User: The target is (4S)-4-hydroxy-5-phosphonooxypentane-2,3-dione isomerase.

Target sequence: MRTGTMRTLHAEFTAKPGCAEEIAERLAEYGRSVRAEPGNVIFAPNRREDDPDRFFVFEAYADEEAFQTHLAAPYGGPFNEALGPLIREPASVLTLLTPVE

Starting nanobody: EVQLVESGGGLVQAGGSLRLSCAASGFTSNINVYYWYRQAPGKEREWVAAITRSGKTIYADSVKGRFTISRDNSKNTVYLQMNSLKPEDTAVYYCNVLLFDENVRLYWYWGQGTQVTVSS

Backbone model:
């Protein structure tokens, strides 16, 4: 049983006009790699129903070391570089969270 | 303002060594992860190595045993020691950093790159 606190976060970004489907496709491929990490608990990409160009990704990692390992993974940088031209923000916006429980 | 200053690139003969540096400035928190990437002419940018805040190192298979990533937190600097260089290591090498701002958000920053050329 783990006694440490899970590392949770949201990633958010908004597709440029006409880019949402490419983003979804790339995000699905990226997500397969992330969910294969031993330390990943959840990688859940979603699109807002009221604005399908707006993406929300909930992520959870077993602990801070698992999150650091995820950040160091080789597929993260290429994904974010490919994402940059497709989104309205300068880059994916990561917001760290504290689990309530 | 966050700035990344890369240095140490150049021309070297096959079998030689180079040490790259990337100094990060303009922030107030510890950097979470440093990365090195490279891009050869006509190829996609590829990940080379990463070092976590705790000092864990991870390498691409193509460079394991030849390259060593390290960091000096007191100088906010990451290094890439490149030994036994091969012509296929020729590329522009980019420093990439993930760091923390005061609003509990993580940001990705890229350096401008430094050219490494390995001649046979």
């Amino acid at each position: 049983m783990r006694t440490g606190t899970m590392r949770t976060l949201h990633a958010e970004f908004t597709a440029k006009p006409g880019c949402a489907e490419e983003i979804a496709e790339r995000l699905a491929e990226y997500g397969r790699s992330v969910r294969a990490e031993p330390g990943n608990v959840i990688f859940a990409p979603n699109r807002r129903e009221d604005d399908p160009d707006r993406f929300f990704v909930f992520e959870a990692y077993a602990d801070e070391e698992a999150f650091q390992t995820h950040l160091a993974a080789p597929y993260g940088g290429p994904f974010n570089e490919a994402l940059g031209p497709l989104i309205r923000e300068p880059a994916s916006v990561l917001t760290l969270l504290t689990p309530v429980e | 303002e966050v700035q990344l200053v890369e240095s140490g690139g150049g021309l070297v003969q096959a079998g030689g060594s180079l040490r790259l540096s990337c100094a990060a400035s303009g922030f107030t928190s510890n950097i979470n992860v440093y990365y090195w990437y490279r891009q050869a002419p006509g190829k996609e940018r590829e990940w080379v190595a990463a070092i976590t805040r705790s000092g864990k190192t991870i390498y691409a298979d193509s460079v394991k045993g030849r390259f060593t990533i390290s960091r000096d937190n007191s100088k906010n600097t990451v290094y890439l020691q490149m030994n036994s260089l091969k012509p296929e290591d020729t590329a522009v090498y980019y420093c990439n950093v993930l760091l923390f701002d005061e609003n509990v958000r993580l940001y990705w920053y890229w350096g401008q790159g430094t050219q490494v050329t390995v001649s046979s």

All structures and binding outcomes here are computed, not measured. With each chain numbered sequentially, what do the binder edits N32E and V104G do?

Expert: They are predicted to be helpful, and this design becomes the template for further edits. Glu32 loses Asn32's hydrogen bond to target Gln68. In CDR3, the backbone at 104 switches partners from target Leu96 to Leu94, and binder Leu106 moves from Leu94 to Ser92. This shifted pairing may suit the target's strand better.

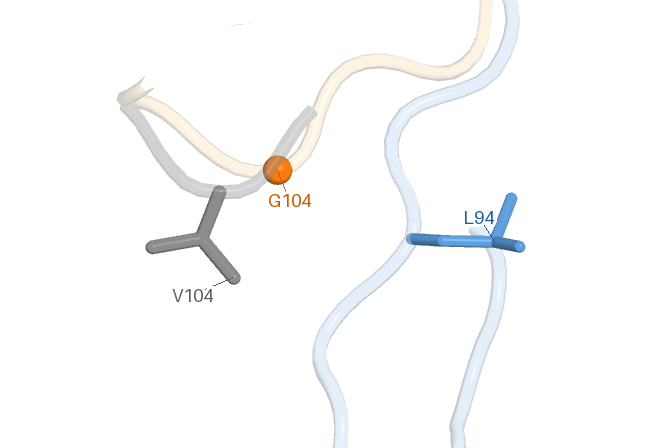
V104G near target Leu94, with the old binder laid onto the new pose (old side chain gray, new orange, target blue). Here and below, any dashes link polar atoms that lie close in one sampled model; the text counts only contacts that most of the models share.

User: What about Y35S with S54V?

Expert: The pair scores below the template. Ser54 has no stable contact, but Tyr35 hydrogen-bonds to the backbone of target Leu71 and rests against Ala72. Serine is probably too short to do either, though the variant cannot be placed reliably.

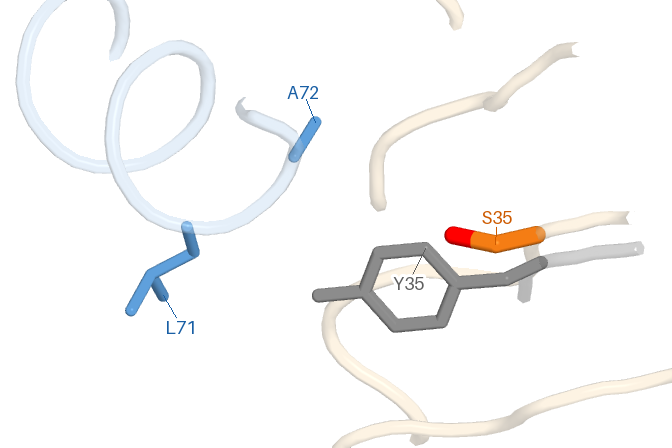
Y35S with target Leu71 and Ala72.

User: And Y35S, T52Y, S54G and R105L?

Expert: This variant is predicted to bind far worse. Besides Tyr35, it replaces Thr52, which touches target Gln68, and Arg105, which touches target Val93. Its pose is uncertain, so the new contacts are unknown.

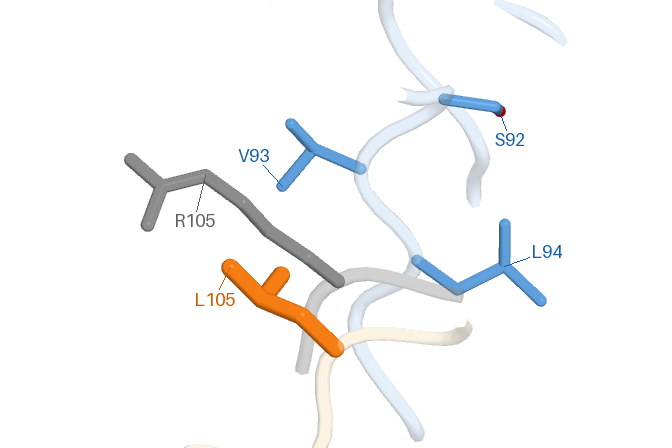
R105L near target Ser92, Val93 and Leu94, with the variant laid onto the earlier pose.

User: How do F100V, G104S, L106I and Y107H fare?

Expert: They are predicted to be harmful. CDR3 slips back to its original backbone pairing, and Val100 meets target Leu96 where Phe100 met Leu94. The smaller His107 also loses Tyr107's contacts with target Pro90 and Ala91.

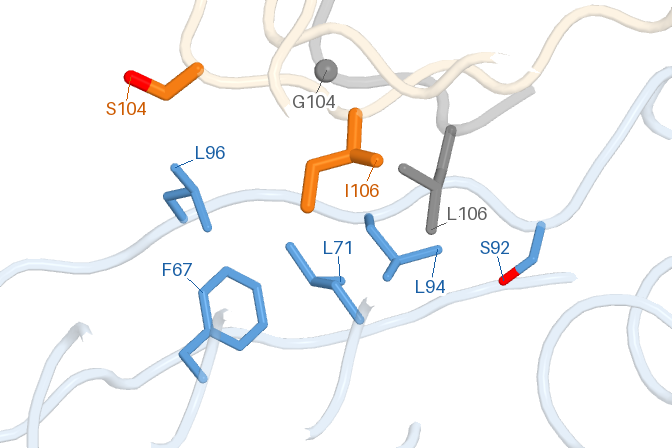
L106I and G104S with target Phe67, Leu71, Ser92, Leu94 and Leu96.

User: What happens with E32I and G104R?

Expert: The design scores below the template. Ile32 sits closer against target Leu71, and Arg104 keeps the backbone bond to target Leu94 while adding packing. However, binder Arg53 loses its salt bridge to target Glu64, which may offset those gains.

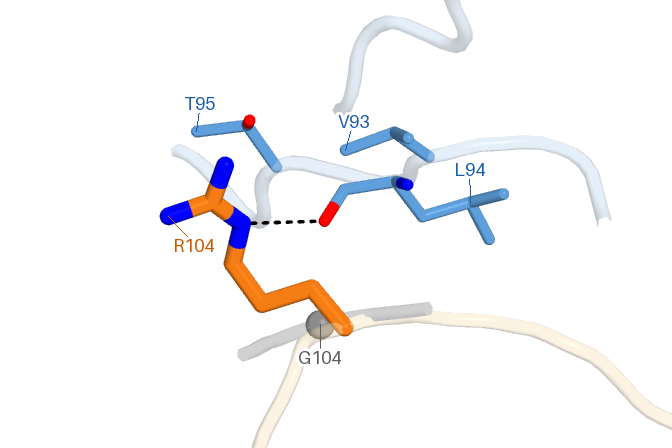
G104R with target Val93, Leu94 and Thr95.

User: S54K and W108Y?

Expert: These are predicted to be harmless, scoring about level, so the template stays. Lys54 only grazes target Glu64 and Gln68. Tyr108 covers target Gly77 and Asn80 as tryptophan did and adds Gly76, suggesting that either flat ring suits this glycine-rich stretch of helix. Binder Arg53 again loses its salt bridge, so that loss need not be decisive.

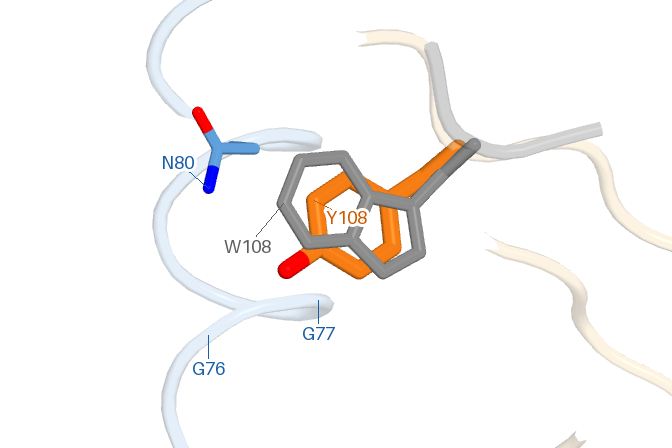
W108Y with target Gly76, Gly77 and Asn80.

User: What of S54D, K56R, I58V and L106Y?

Expert: That combination is predicted to bind worse, although Arg56 gains a salt bridge to target Glu65. The shorter Val58 hardly reaches target Ala72, and Tyr106 pairs with the backbone of target Leu94 instead of Ser92. As in the fourth trial, the original pairing may be a liability.

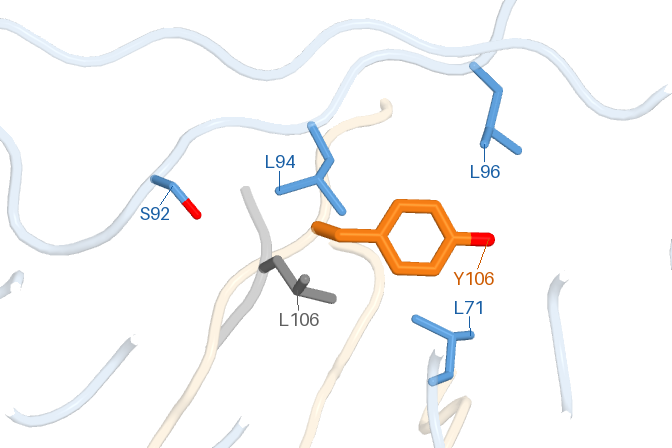
L106Y with target Leu71, Ser92, Leu94 and Leu96.

User: And V33M with Y35M?

Expert: They score far below the template. Val33 and Tyr35 in CDR1 together hold target Leu71 and Ala72. Flexible methionines may fit less snugly and lack tyrosine's hydroxyl, but there is no dependable pose to confirm this.

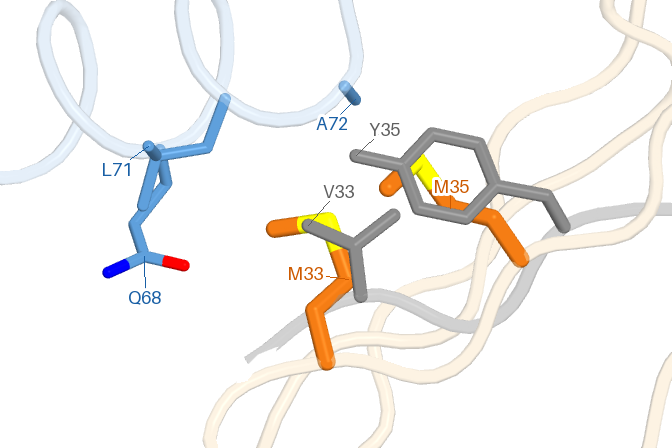
V33M and Y35M with target Gln68, Leu71 and Ala72.

User: How about R105Y with W108Y?

Expert: This design is predicted to bind better and becomes the template. Arg105 touched only target Val93, whereas Tyr105 spreads over Pro90, Ala91 and Val93, a nonpolar patch that plausibly favors a ring. Tyr108 keeps tryptophan's packing and adds a hydrogen bond to the backbone of target Gly77. Neither edit is tested alone.

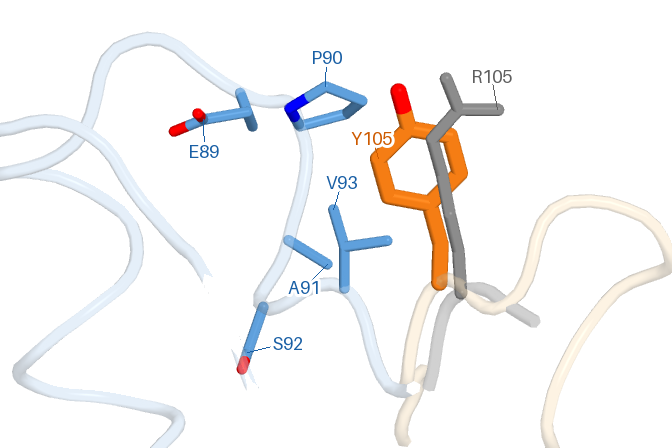
R105Y with target Glu89 through Val93.

User: What do Y35F and L98K do?

Expert: Together they are predicted to be harmful. Phe35 still touches target Ala72 but has no hydroxyl to bond with the backbone of Leu71. Binder Lys98 bonds there instead, perhaps at the cost of burying a charge where leucine packed.

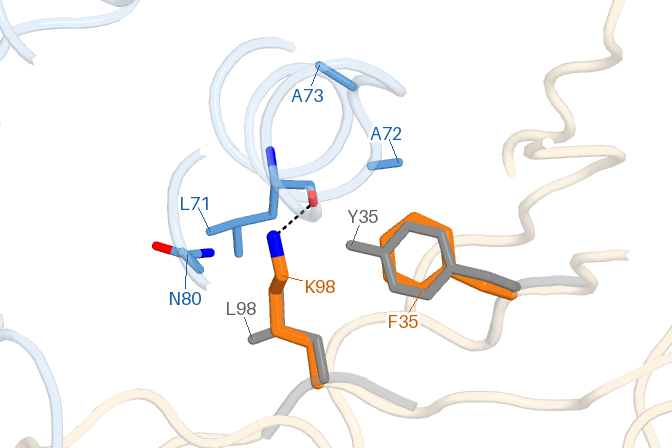
Y35F and L98K with target Leu71, Ala72, Ala73 and Asn80.

User: E32D, K56V, Y105R and Y107H?

Expert: The result scores far below the template. Arg105 retains only target Val93 and His107 lets go of target Ala91, uncovering much of the nonpolar patch. Val56 merely brushes target Glu65 and Thr69, which lysine lay against.

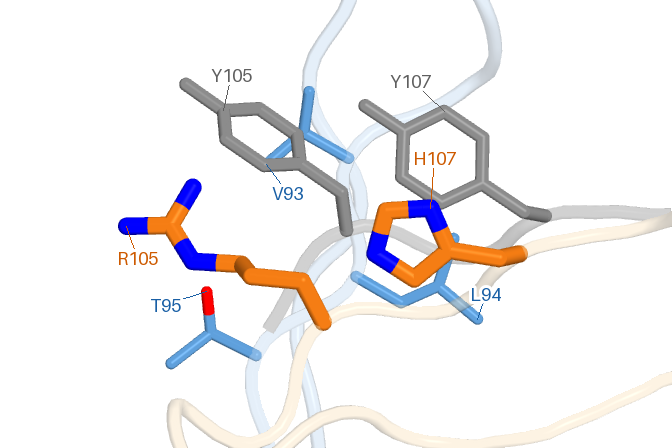
Y105R and Y107H near target Val93, Leu94 and Thr95, with the old binder laid onto the new pose.

User: What about Y35F, S54Y, F100Y and Y108F?

Expert: They are predicted to be very harmful. Phe35 and Phe108 keep their packing but lose the hydrogen bonds to the backbones of target Leu71 and Gly77. Tyr54 gives up serine's bond to target Glu65, and Tyr100 loses target Leu71. Ring packing apparently cannot make up for these losses.

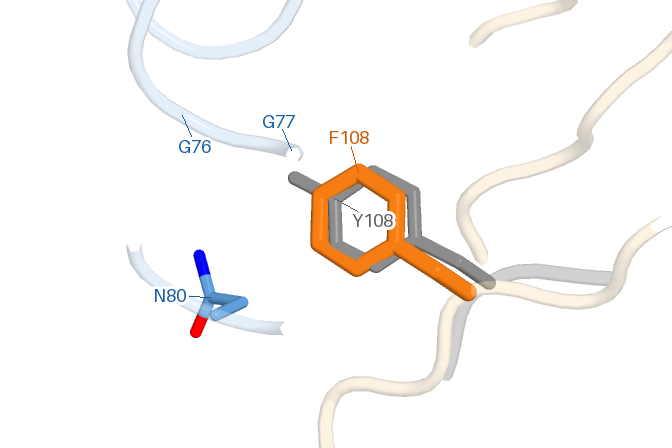
Y108F with target Gly76, Gly77 and Asn80.

User: And R53T, S54Y, Y107F and Y108P?

Expert: This variant is predicted to bind much worse. Thr53 and Tyr54 trade polar bonds to target Glu64 and Glu65 for contacts centered on Gln68. Phe107 still reaches target Ala91, but Pro108, with no aromatic ring, loses target Gly77 and Asn80.

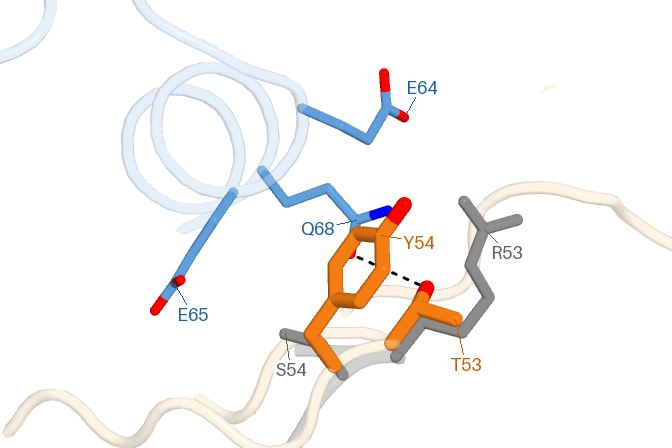
S54Y and R53T with target Glu64, Glu65 and Gln68.

User: How do S54P, G104A, Y105W and Y108L fare?

Expert: They score far below the template. Ala104 preserves the backbone pairing, but Trp105 misses target Ala91, while Pro54 and Leu108 lose the hydrogen bonds to target Glu65 and Gly77. Any of these changes could contribute.

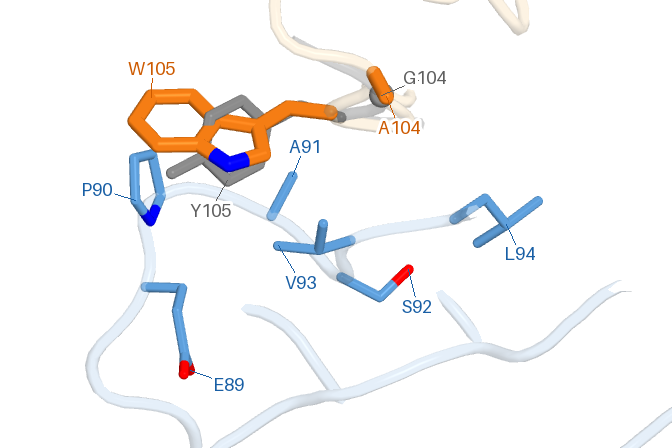
Y105W and G104A with target Glu89 through Leu94.

User: V33W and F100W?

Expert: The pair is predicted to be strongly harmful. Trp33 extends valine's contacts to target Gln68, and Trp100 trades target Leu71 for Phe67 and Leu96. Meanwhile, binder Ala50, Thr52 and Ser54 all lose contacts, suggesting that the added bulk displaces CDR2.

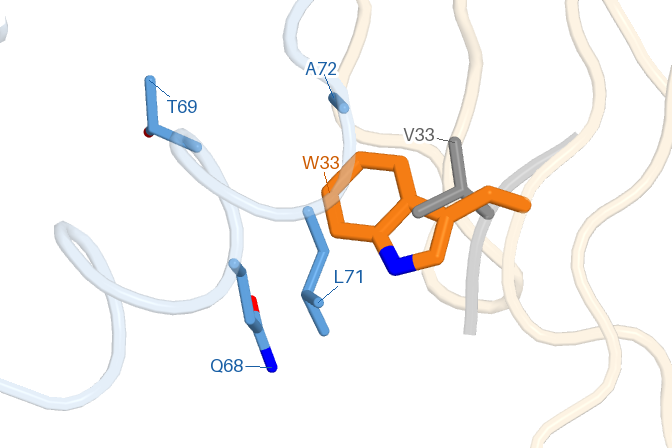
V33W with target Gln68, Thr69, Leu71 and Ala72.

User: What happens with K56V and I58L?

Expert: They score above the template and are carried forward. Val56 keeps lysine's contact with target Glu65 but not Thr69, which binder Leu58 now covers along with Ala72. Leucine's different branching may fit this helix better, even though binder Ser54 loses its hydrogen bond to Glu65.

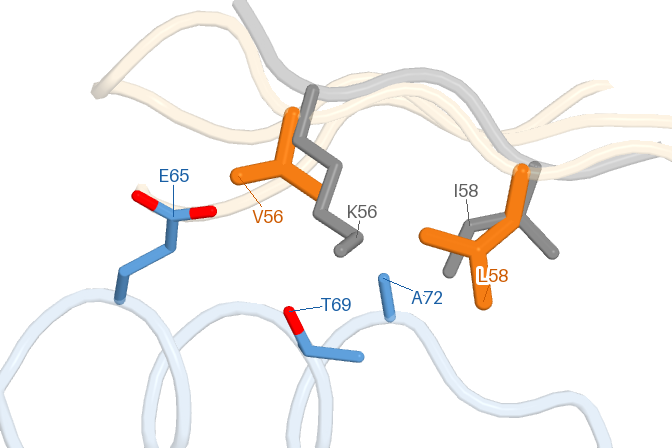
K56V and I58L with target Glu65, Thr69 and Ala72.

User: And S54K, F100I, L106M and Y107L?

Expert: These are predicted to be helpful and join the template. Lys54 settles against target Gln68, which serine only grazed. Ile100 and Met106 stay on target Leu94 but lose Leu71 and Asn80, respectively. Leu107 scarcely reaches target Ala91, and Tyr108 loses its bond to target Gly77. The contacts do not explain the gain.

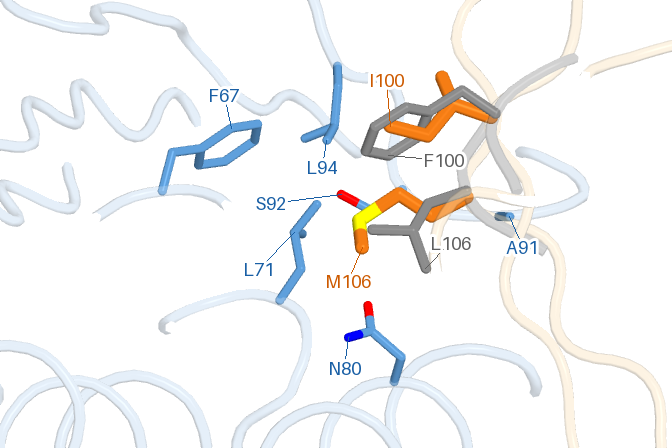
L106M and F100I with target Phe67, Leu71, Asn80, Ala91, Ser92 and Leu94.

User: Which design is best overall, and what does this target want?

Expert: The latest template, with N32E, S54K, K56V, I58L, F100I, V104G, R105Y, L106M, Y107L and W108Y, is predicted to bind far better than the start, with a confidently modelled interface.

Its sequence: EVQLVESGGGLVQAGGSLRLSCAASGFTSNIEVYYWYRQAPGKEREWVAAITRKGVTLYADSVKGRFTISRDNSKNTVYLQMNSLKPEDTAVYYCNVLLIDENGYMLYYWGQGTQVTVSS

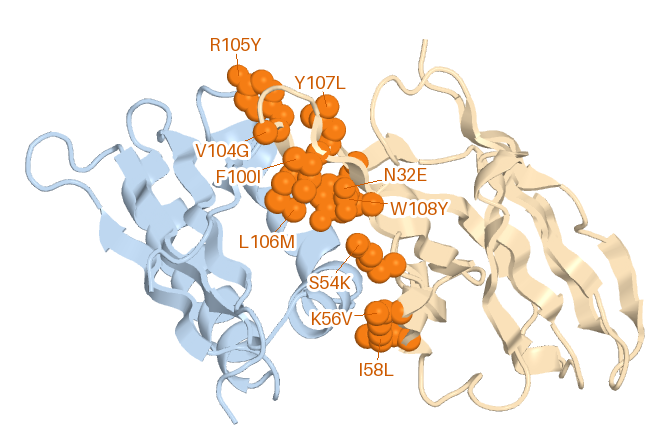
The final complex, with the target pale blue, the binder pale orange and side chains that differ from the start as orange spheres.

On the target helix from Gln68 to Ala72, the predictions favor compact binder Val33, Ala50 and Thr52, leucine at 58, and Tyr35 bonding to the backbone of target Leu71. Every trial replacing Tyr35 scores lower, though always alongside other edits.

Along the target strand, they favor binder Gly104 and Met106 pairing with the backbones of target Leu94 and Ser92, with nonpolar side chains at 100 and 106 against Leu94. They also favor tyrosine at 105, over target Pro90, Ala91 and Val93, and an aromatic side chain able to hydrogen-bond at 108, over target Gly77 and Asn80.

They disfavor combinations that put tryptophans at binder positions 33 and 100, strip the hydroxyls from 35 and 108, place histidine at 107, or return CDR3 to its original backbone pairing.